# Editing a nanobody against a bacterial acyl-CoA-binding protein

An arginine in a loop marks one side of this site on a bacterial acyl-CoA-binding protein, offering a charged tip and a long hydrocarbon stem. Beyond it lie helices bearing leucine, methionine and phenylalanine. All structures and binding effects here are computed by a predictive model, and none is measured.

Target: MDIHQQFEQAQEQLNTLTTRPNNDMLLSLYSLFKQASEGDCTGTRPSAFSMAKFAKFTAWEKQAGRSAEECMEEYIDLVKRLVN

Starting nanobody: QVQLQESGGGLVQAGGSLRLSCAASGRSVSDFANGWFRQAPGKEREFVATIIGSEAITYYTDSVKGRFTISRDNAKNTVYLQMNSLKPDDTAVYYCAADLLFYYPRPPGEKSLYWGQGTQVTVSS

Numbering is sequential along each chain and follows no antibody scheme. The binder's CDR1 and CDR3 loops meet target R20, its CDR2 reaches target D24, F54 and A55, and its framework covers target A48, F49 and M51. Every edit is to the binder, and each variant is built on the current lead, initially the starting nanobody.

## N to S at position 34, D to E at 99, L to G at 100, Y to N at 104

By the model's reckoning, this variant binds about as well as the current lead, which stays. In CDR3, the longer E99 keeps hydrogen bonds to the backbone of target M51 and A52 and adds one to S50. However, N104 gives up the tyrosine's packing on target L17, R20 and P21, and binder D31 loses its salt bridge to R20. Positions 34 and 100 remain peripheral. Gains and losses may cancel.

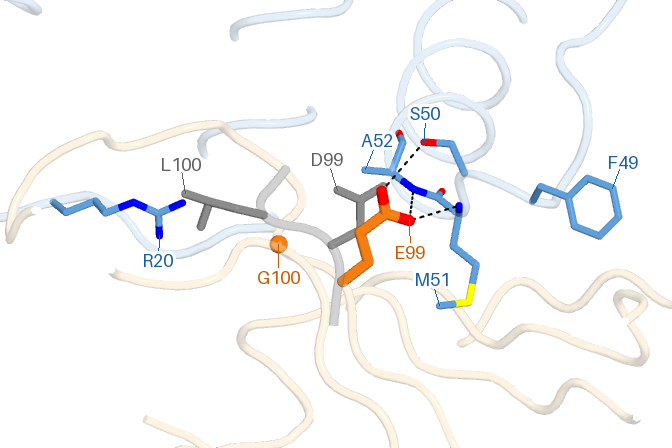
D to E at position 99 and L to G at 100 near target R20, S50, M51 and A52, with old side chains gray, new ones orange and target residues blue. The close-ups each come from a single predicted structure, whose polar contacts are dashed; the discussion ignores those that don't recur across predictions.

## Y to F at position 104

The predicted result is an improvement, and the variant becomes the current lead. Removing the hydroxyl costs a hydrogen bond to the backbone of target L14, but the ring still packs on L17, R20 and P21, and the binder's backbone now bonds to R20. This largely nonpolar patch seems to prefer a plain ring.

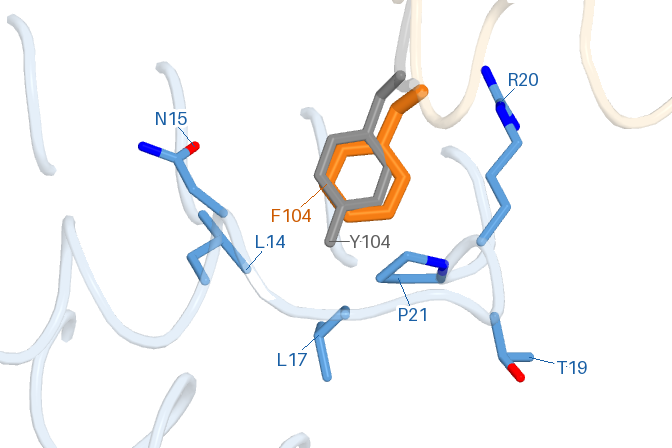
Y to F at position 104, beside target L14, L17, R20 and P21.

## D to Y at position 31, S to L at 54, D to T at 99, F to Y at 104

Together, these edits severely impair predicted binding and are dropped. The model finds no reliable pose. In the current lead, binder D31 pairs with target R20, binder S54 bonds to target D24, and binder D99 bonds to the target backbone. Replacing these polar anchors at once may explain the loss.

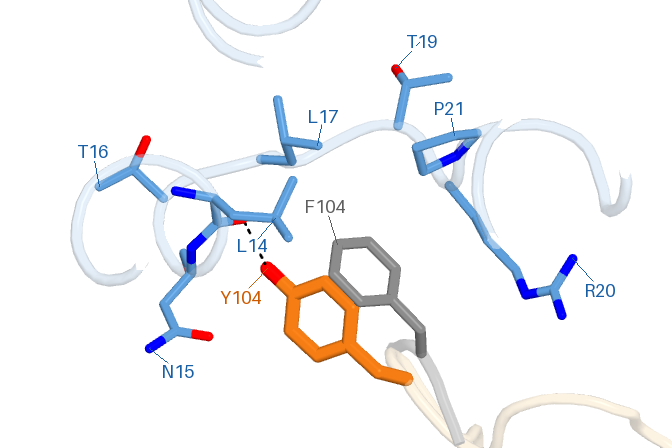
F to Y at position 104, with target L14, L17, R20 and P21.

## N to F at position 34, G to N at 53, Y to L at 59, F to T at 102

Scored against the target, this variant shows a predicted loss in affinity and is set aside. Small, polar T102 abandons the ring's packing on target L26, L27 and Y30, while L59 in CDR2 keeps target F54 but loses T58. A new hydrogen bond from N53 to target D24 apparently cannot compensate, and F34 only grazes target M51.

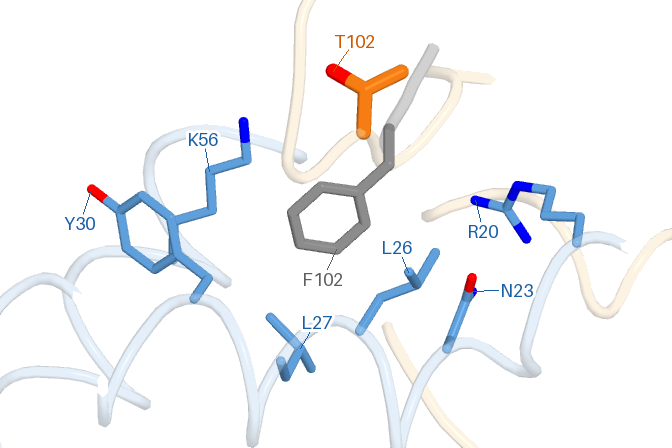
F to T at position 102, among target R20, L26, L27, Y30 and K56.

## I to W at position 52

Introduced into the current lead, this CDR2 edit produces a large predicted gain in binding and is kept. Isoleucine packs only on target A55, whereas tryptophan spans F54, A55 and T58. Its broad indole probably buries more of this helix face. Binder Y59 also gains packing on target A48.

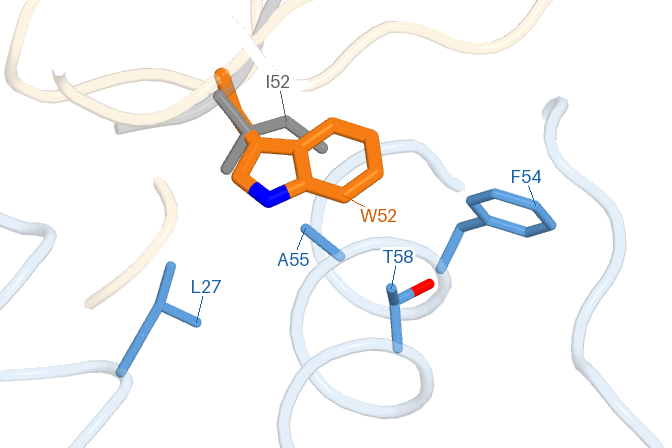
I to W at position 52, against target F54, A55 and T58.

## F to T at position 32, G to Y at 53, D to Y at 99, F to Y at 102

The model rates this variant a far weaker binder, with no credible pose, so the current lead stands. Tyrosines replace a glycine near target D24, the acid bonded to target M51 and A52, and the ring against target L26 and L27. Crowding is plausible, but no single edit can be blamed.

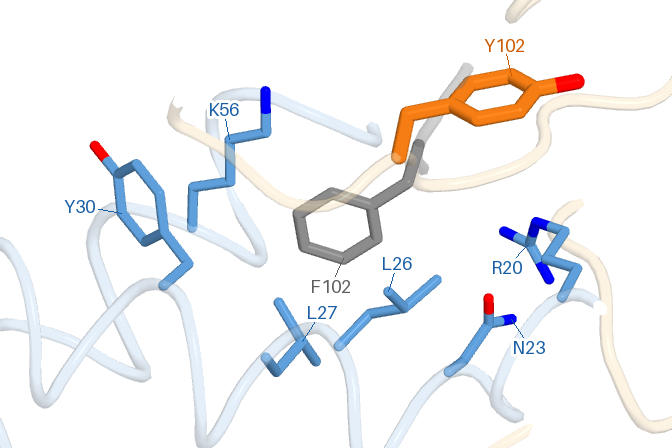
F to Y at position 102, near target L26, L27, Y30 and K56.

## W to F at position 52

This edit is a large predicted setback, and tryptophan stays. Phenylalanine touches the same target residues, F54, A55 and T58, so the contacts alone do not explain the drop. Considered alongside isoleucine, it suggests that the indole's size and shape matter more than simply being hydrophobic or aromatic.

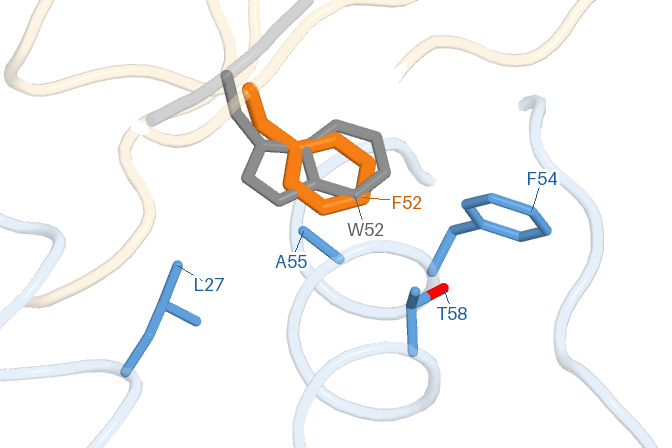
W to F at position 52, against target F54, A55 and T58.

## D to E at position 99, P to R at 107

When introduced into this binder, the pair improves predicted binding and is carried forward. E99 preserves the hydrogen bonds to the backbone of target M51 and A52, while R107 makes no lasting target contact. Binder F104 gains packing on target L14 and L26, hinting that CDR3 settles differently. Either edit could be responsible.

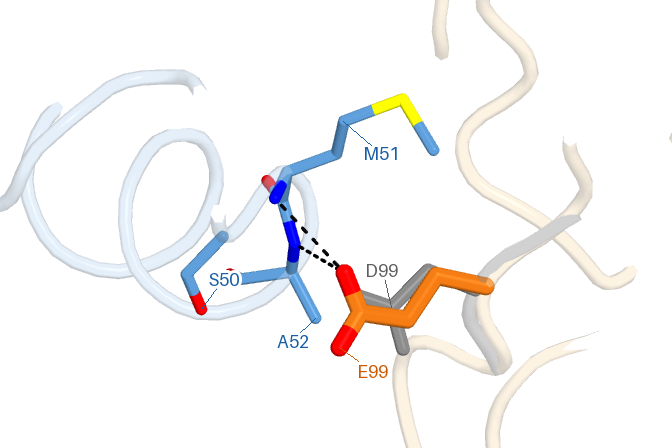
D to E at position 99, beside target S50, M51 and A52.

## F to I at position 32, S to I at 54, I to F at 57, F to M at 104

This variant shows a large predicted loss in affinity and is discarded. Flexible M104 holds none of the ring's contacts with the target patch around L17 and P21. I54 cannot offer serine's side-chain hydrogen bond to target D24, and binder D31 loses its salt bridge. F57 gains packing on target K62, apparently too little to compensate, while position 32 stays marginal.

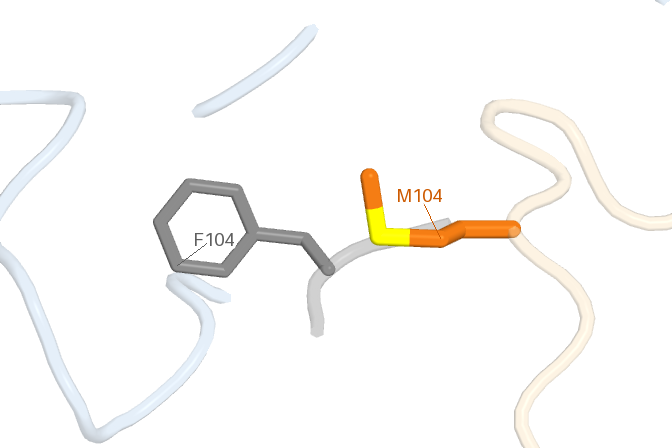
F to M at position 104, with the old binder laid onto the new pose and no target residue close enough to draw.

## R to D at position 27, F to R at 32, I to L at 57, L to G at 101

These edits produce a steep fall in predicted binding, leaving no dependable pose, and are not kept. In principle, D27 removes a like charge near target R20, but R32 adds a positive charge to the same CDR1 loop. G101 deletes a side chain packed on target N23, L27 and A52 and may also loosen CDR3.

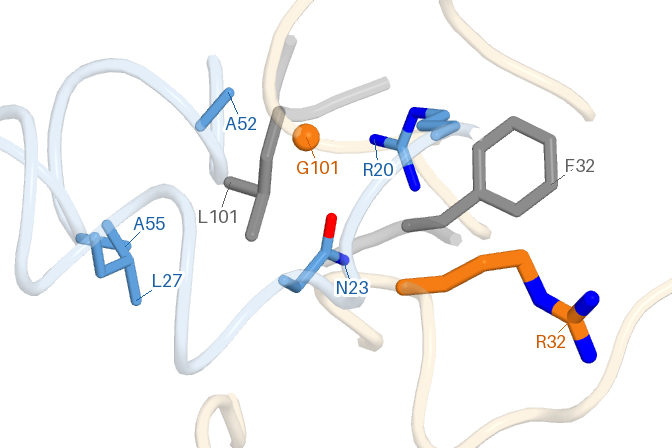
L to G at position 101 and F to R at 32, near target R20, N23, L27 and A52.

## T to R at position 50, G to R at 53, L to W at 100, F to K at 104

By the model's reckoning, this variant binds far more weakly than the current lead, which remains. Its pose is unresolved. Positive charges replace the threonine on target M51 and the ring beside target R20, while positions 53 and 100 grow much bulkier. Charge burial, repulsion and crowding are all possible causes.

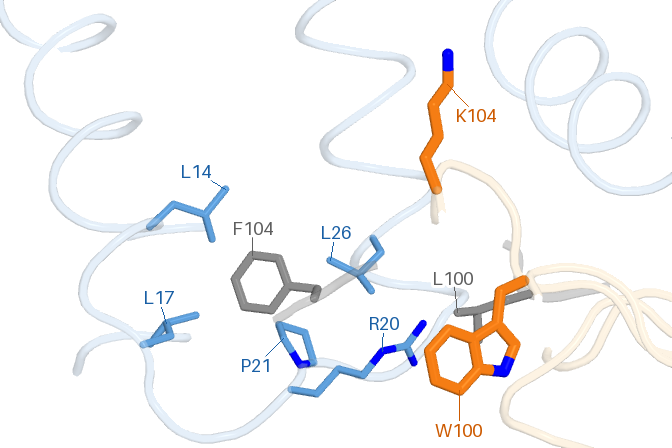
F to K at position 104 and L to W at 100, laid onto the earlier design's pose by target L14, L17, R20 and P21.

## Y to D at position 59

The predicted outcome is a setback, and tyrosine is retained. Its ring packs on target A48 and F54, whereas aspartate reaches only F54. A short, charged side chain is probably poor cover for this nonpolar surface.

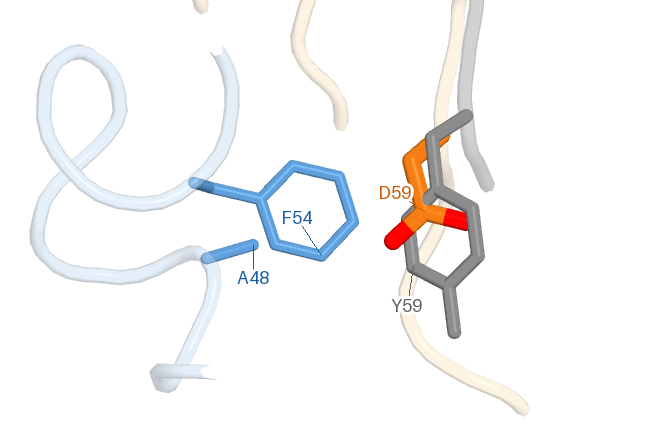
Y to D at position 59, with target A48 and F54.

## D to Q at position 31, L to H at 101, F to W at 102, F to V at 104

In this binder, the combination sharply impairs predicted binding and is dropped. No trustworthy pose emerges. Neutral Q31 cannot form a salt bridge with target R20, and the other edits reshape the CDR3 surface that covers target L17, P21, L26 and L27. Their effects cannot be separated.

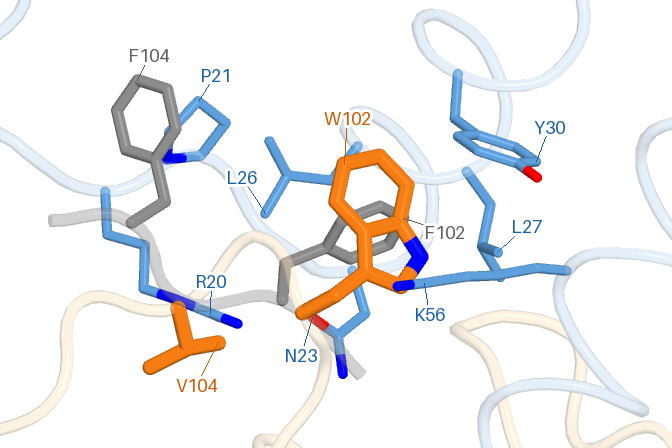
F to W at position 102 and F to V at 104, laid onto the earlier design's pose near target R20, P21, L26 and L27.

## L to N at position 100, F to V at 102

Against the target, this variant loses predicted affinity and is not adopted. V102 keeps the backbone hydrogen bond to target R20 and packing on L26, but no longer reaches L27, Y30 or K56. N100 remains peripheral, and binder D31 loses its salt bridge. Reduced packing may contribute, although neither edit is tested alone.

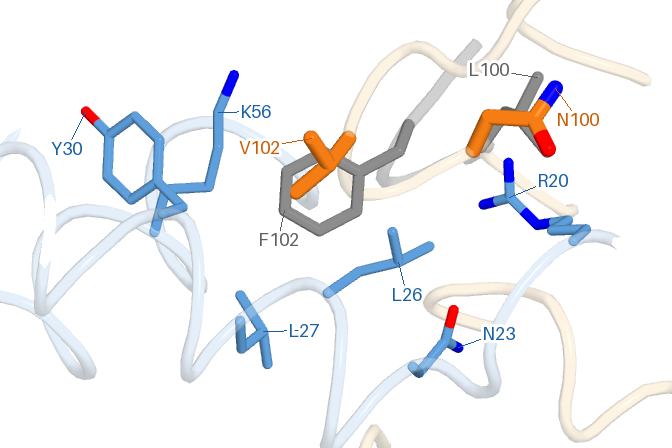
F to V at position 102 and L to N at 100, near target R20, L26, L27 and Y30.

## A to V at position 33, I to T at 57, F to V at 102, Y to R at 103

Introduced into the current lead, these edits produce a predicted gain in binding, and all are kept. V33 in CDR1 packs on target M51, as alanine does, T57 makes no stable contact, and R103 only brushes target R20. Binder P105 gains packing on target T18 and R20, and binder F32 gains a backbone hydrogen bond to target N23.

V102 again covers less than phenylalanine, and the D31 salt bridge is again lost. Since valine appears in both a loss and a gain, its effect may depend on the surrounding edits.

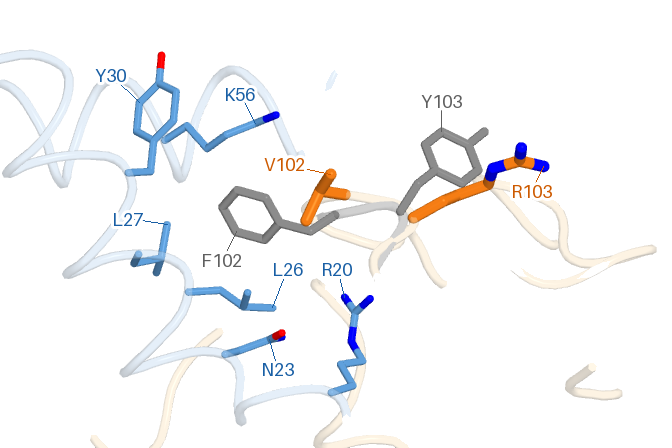
F to V at position 102 and Y to R at 103, near target R20, L26, L27 and Y30.

## L to I at position 101

The model rates this variant about as good a binder as the current lead, which keeps leucine. Isoleucine trades packing on target N23 and A52 for K56, while retaining L27 and the backbone hydrogen bond to K56. Either aliphatic shape seems to fit.

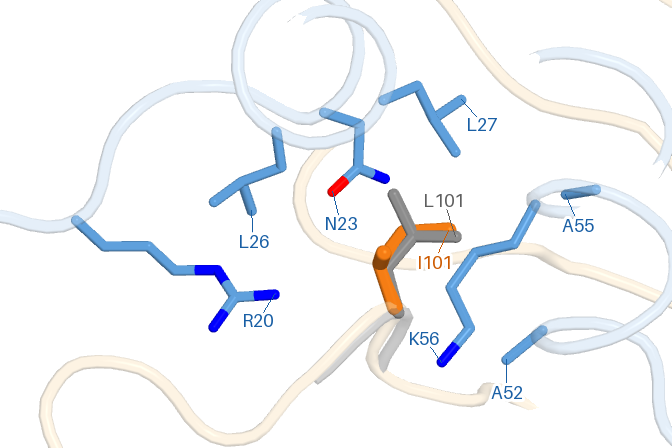
L to I at position 101, among target N23, L27, A52 and K56.

## E to D at position 99, V to F at 102

This double reversion is a predicted setback and is not kept. F102 regains target L27, Y30 and K56, and the D31 salt bridge returns. However, the shorter D99 lacks the hydrogen bond to the backbone of target M51, binder P105 leaves target T18 and R20, and binder F32 loses its bond to target N23. The overall seating of the loops may outweigh the recovered contacts.

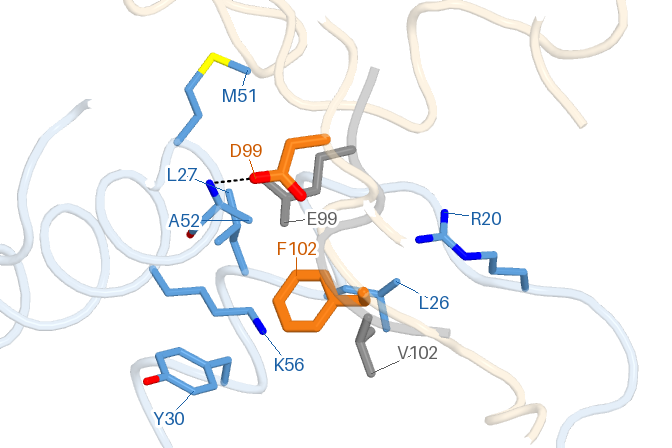
V to F at position 102 and E to D at 99, with target R20, L26, L27, M51 and A52.

## F to T at position 32, F to S at 104

These edits impair predicted binding, leaving the current lead in place. T32 preserves the backbone hydrogen bond to target N23, but small, polar S104 gives up packing on target L14, N15, L17 and P21. The missing ring is the likelier cause.

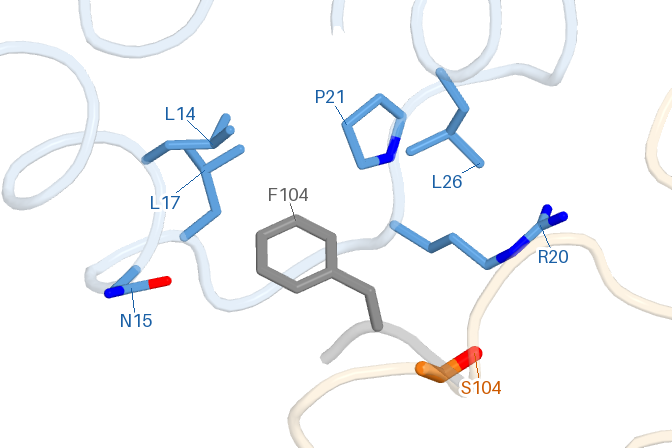
F to S at position 104, beside target L14, N15, L17 and P21.

## The final design and the target's preferences

The best design overall carries V33, W52, T57, E99, V102, R103, F104 and R107. It is predicted to bind far better than the starting nanobody, with a confidently modelled interface.

Final nanobody: QVQLQESGGGLVQAGGSLRLSCAASGRSVSDFVNGWFRQAPGKEREFVATIWGSEATTYYTDSVKGRFTISRDNAKNTVYLQMNSLKPDDTAVYYCAAELLVRFPRRPGEKSLYWGQGTQVTVSS

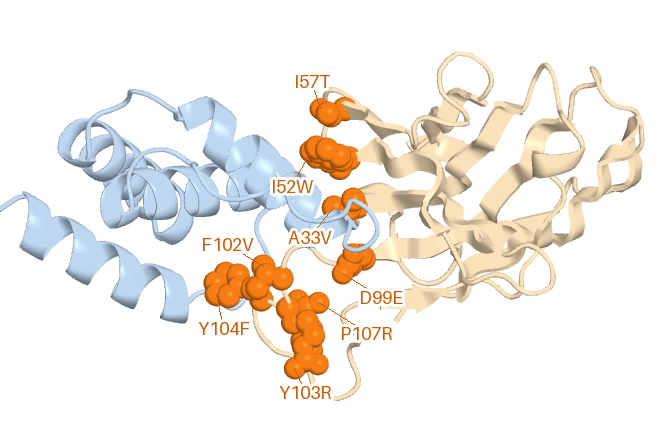
The final complex, with the target pale blue, the binder pale orange and side chains that differ from the start as orange spheres.

The predictions favor large rings on the target's nonpolar patches. Single edits support tryptophan at binder position 52 across target F54, A55 and T58, phenylalanine at 104 against target L17 and P21, and tyrosine at 59 over target A48 and F54. Position 101 accepts leucine or isoleucine against target L27. Binder V33, F37 and T50 cover target M51, although none is tested alone.

Combined edits give weaker support for an acid at 99, probably glutamate, facing the backbone of target M51 and A52, and for serine at 54 beside target D24. Position 102 appears to suit a nonpolar side chain against target L26, with its best size depending on context. The final design does without a salt bridge to target R20, relying there on CDR3 backbone hydrogen bonds and packing.

The predictions argue against a smaller ring at 52, a short acid at 59 and, less directly, removing the ring at 104 or replacing several anchoring residues at once.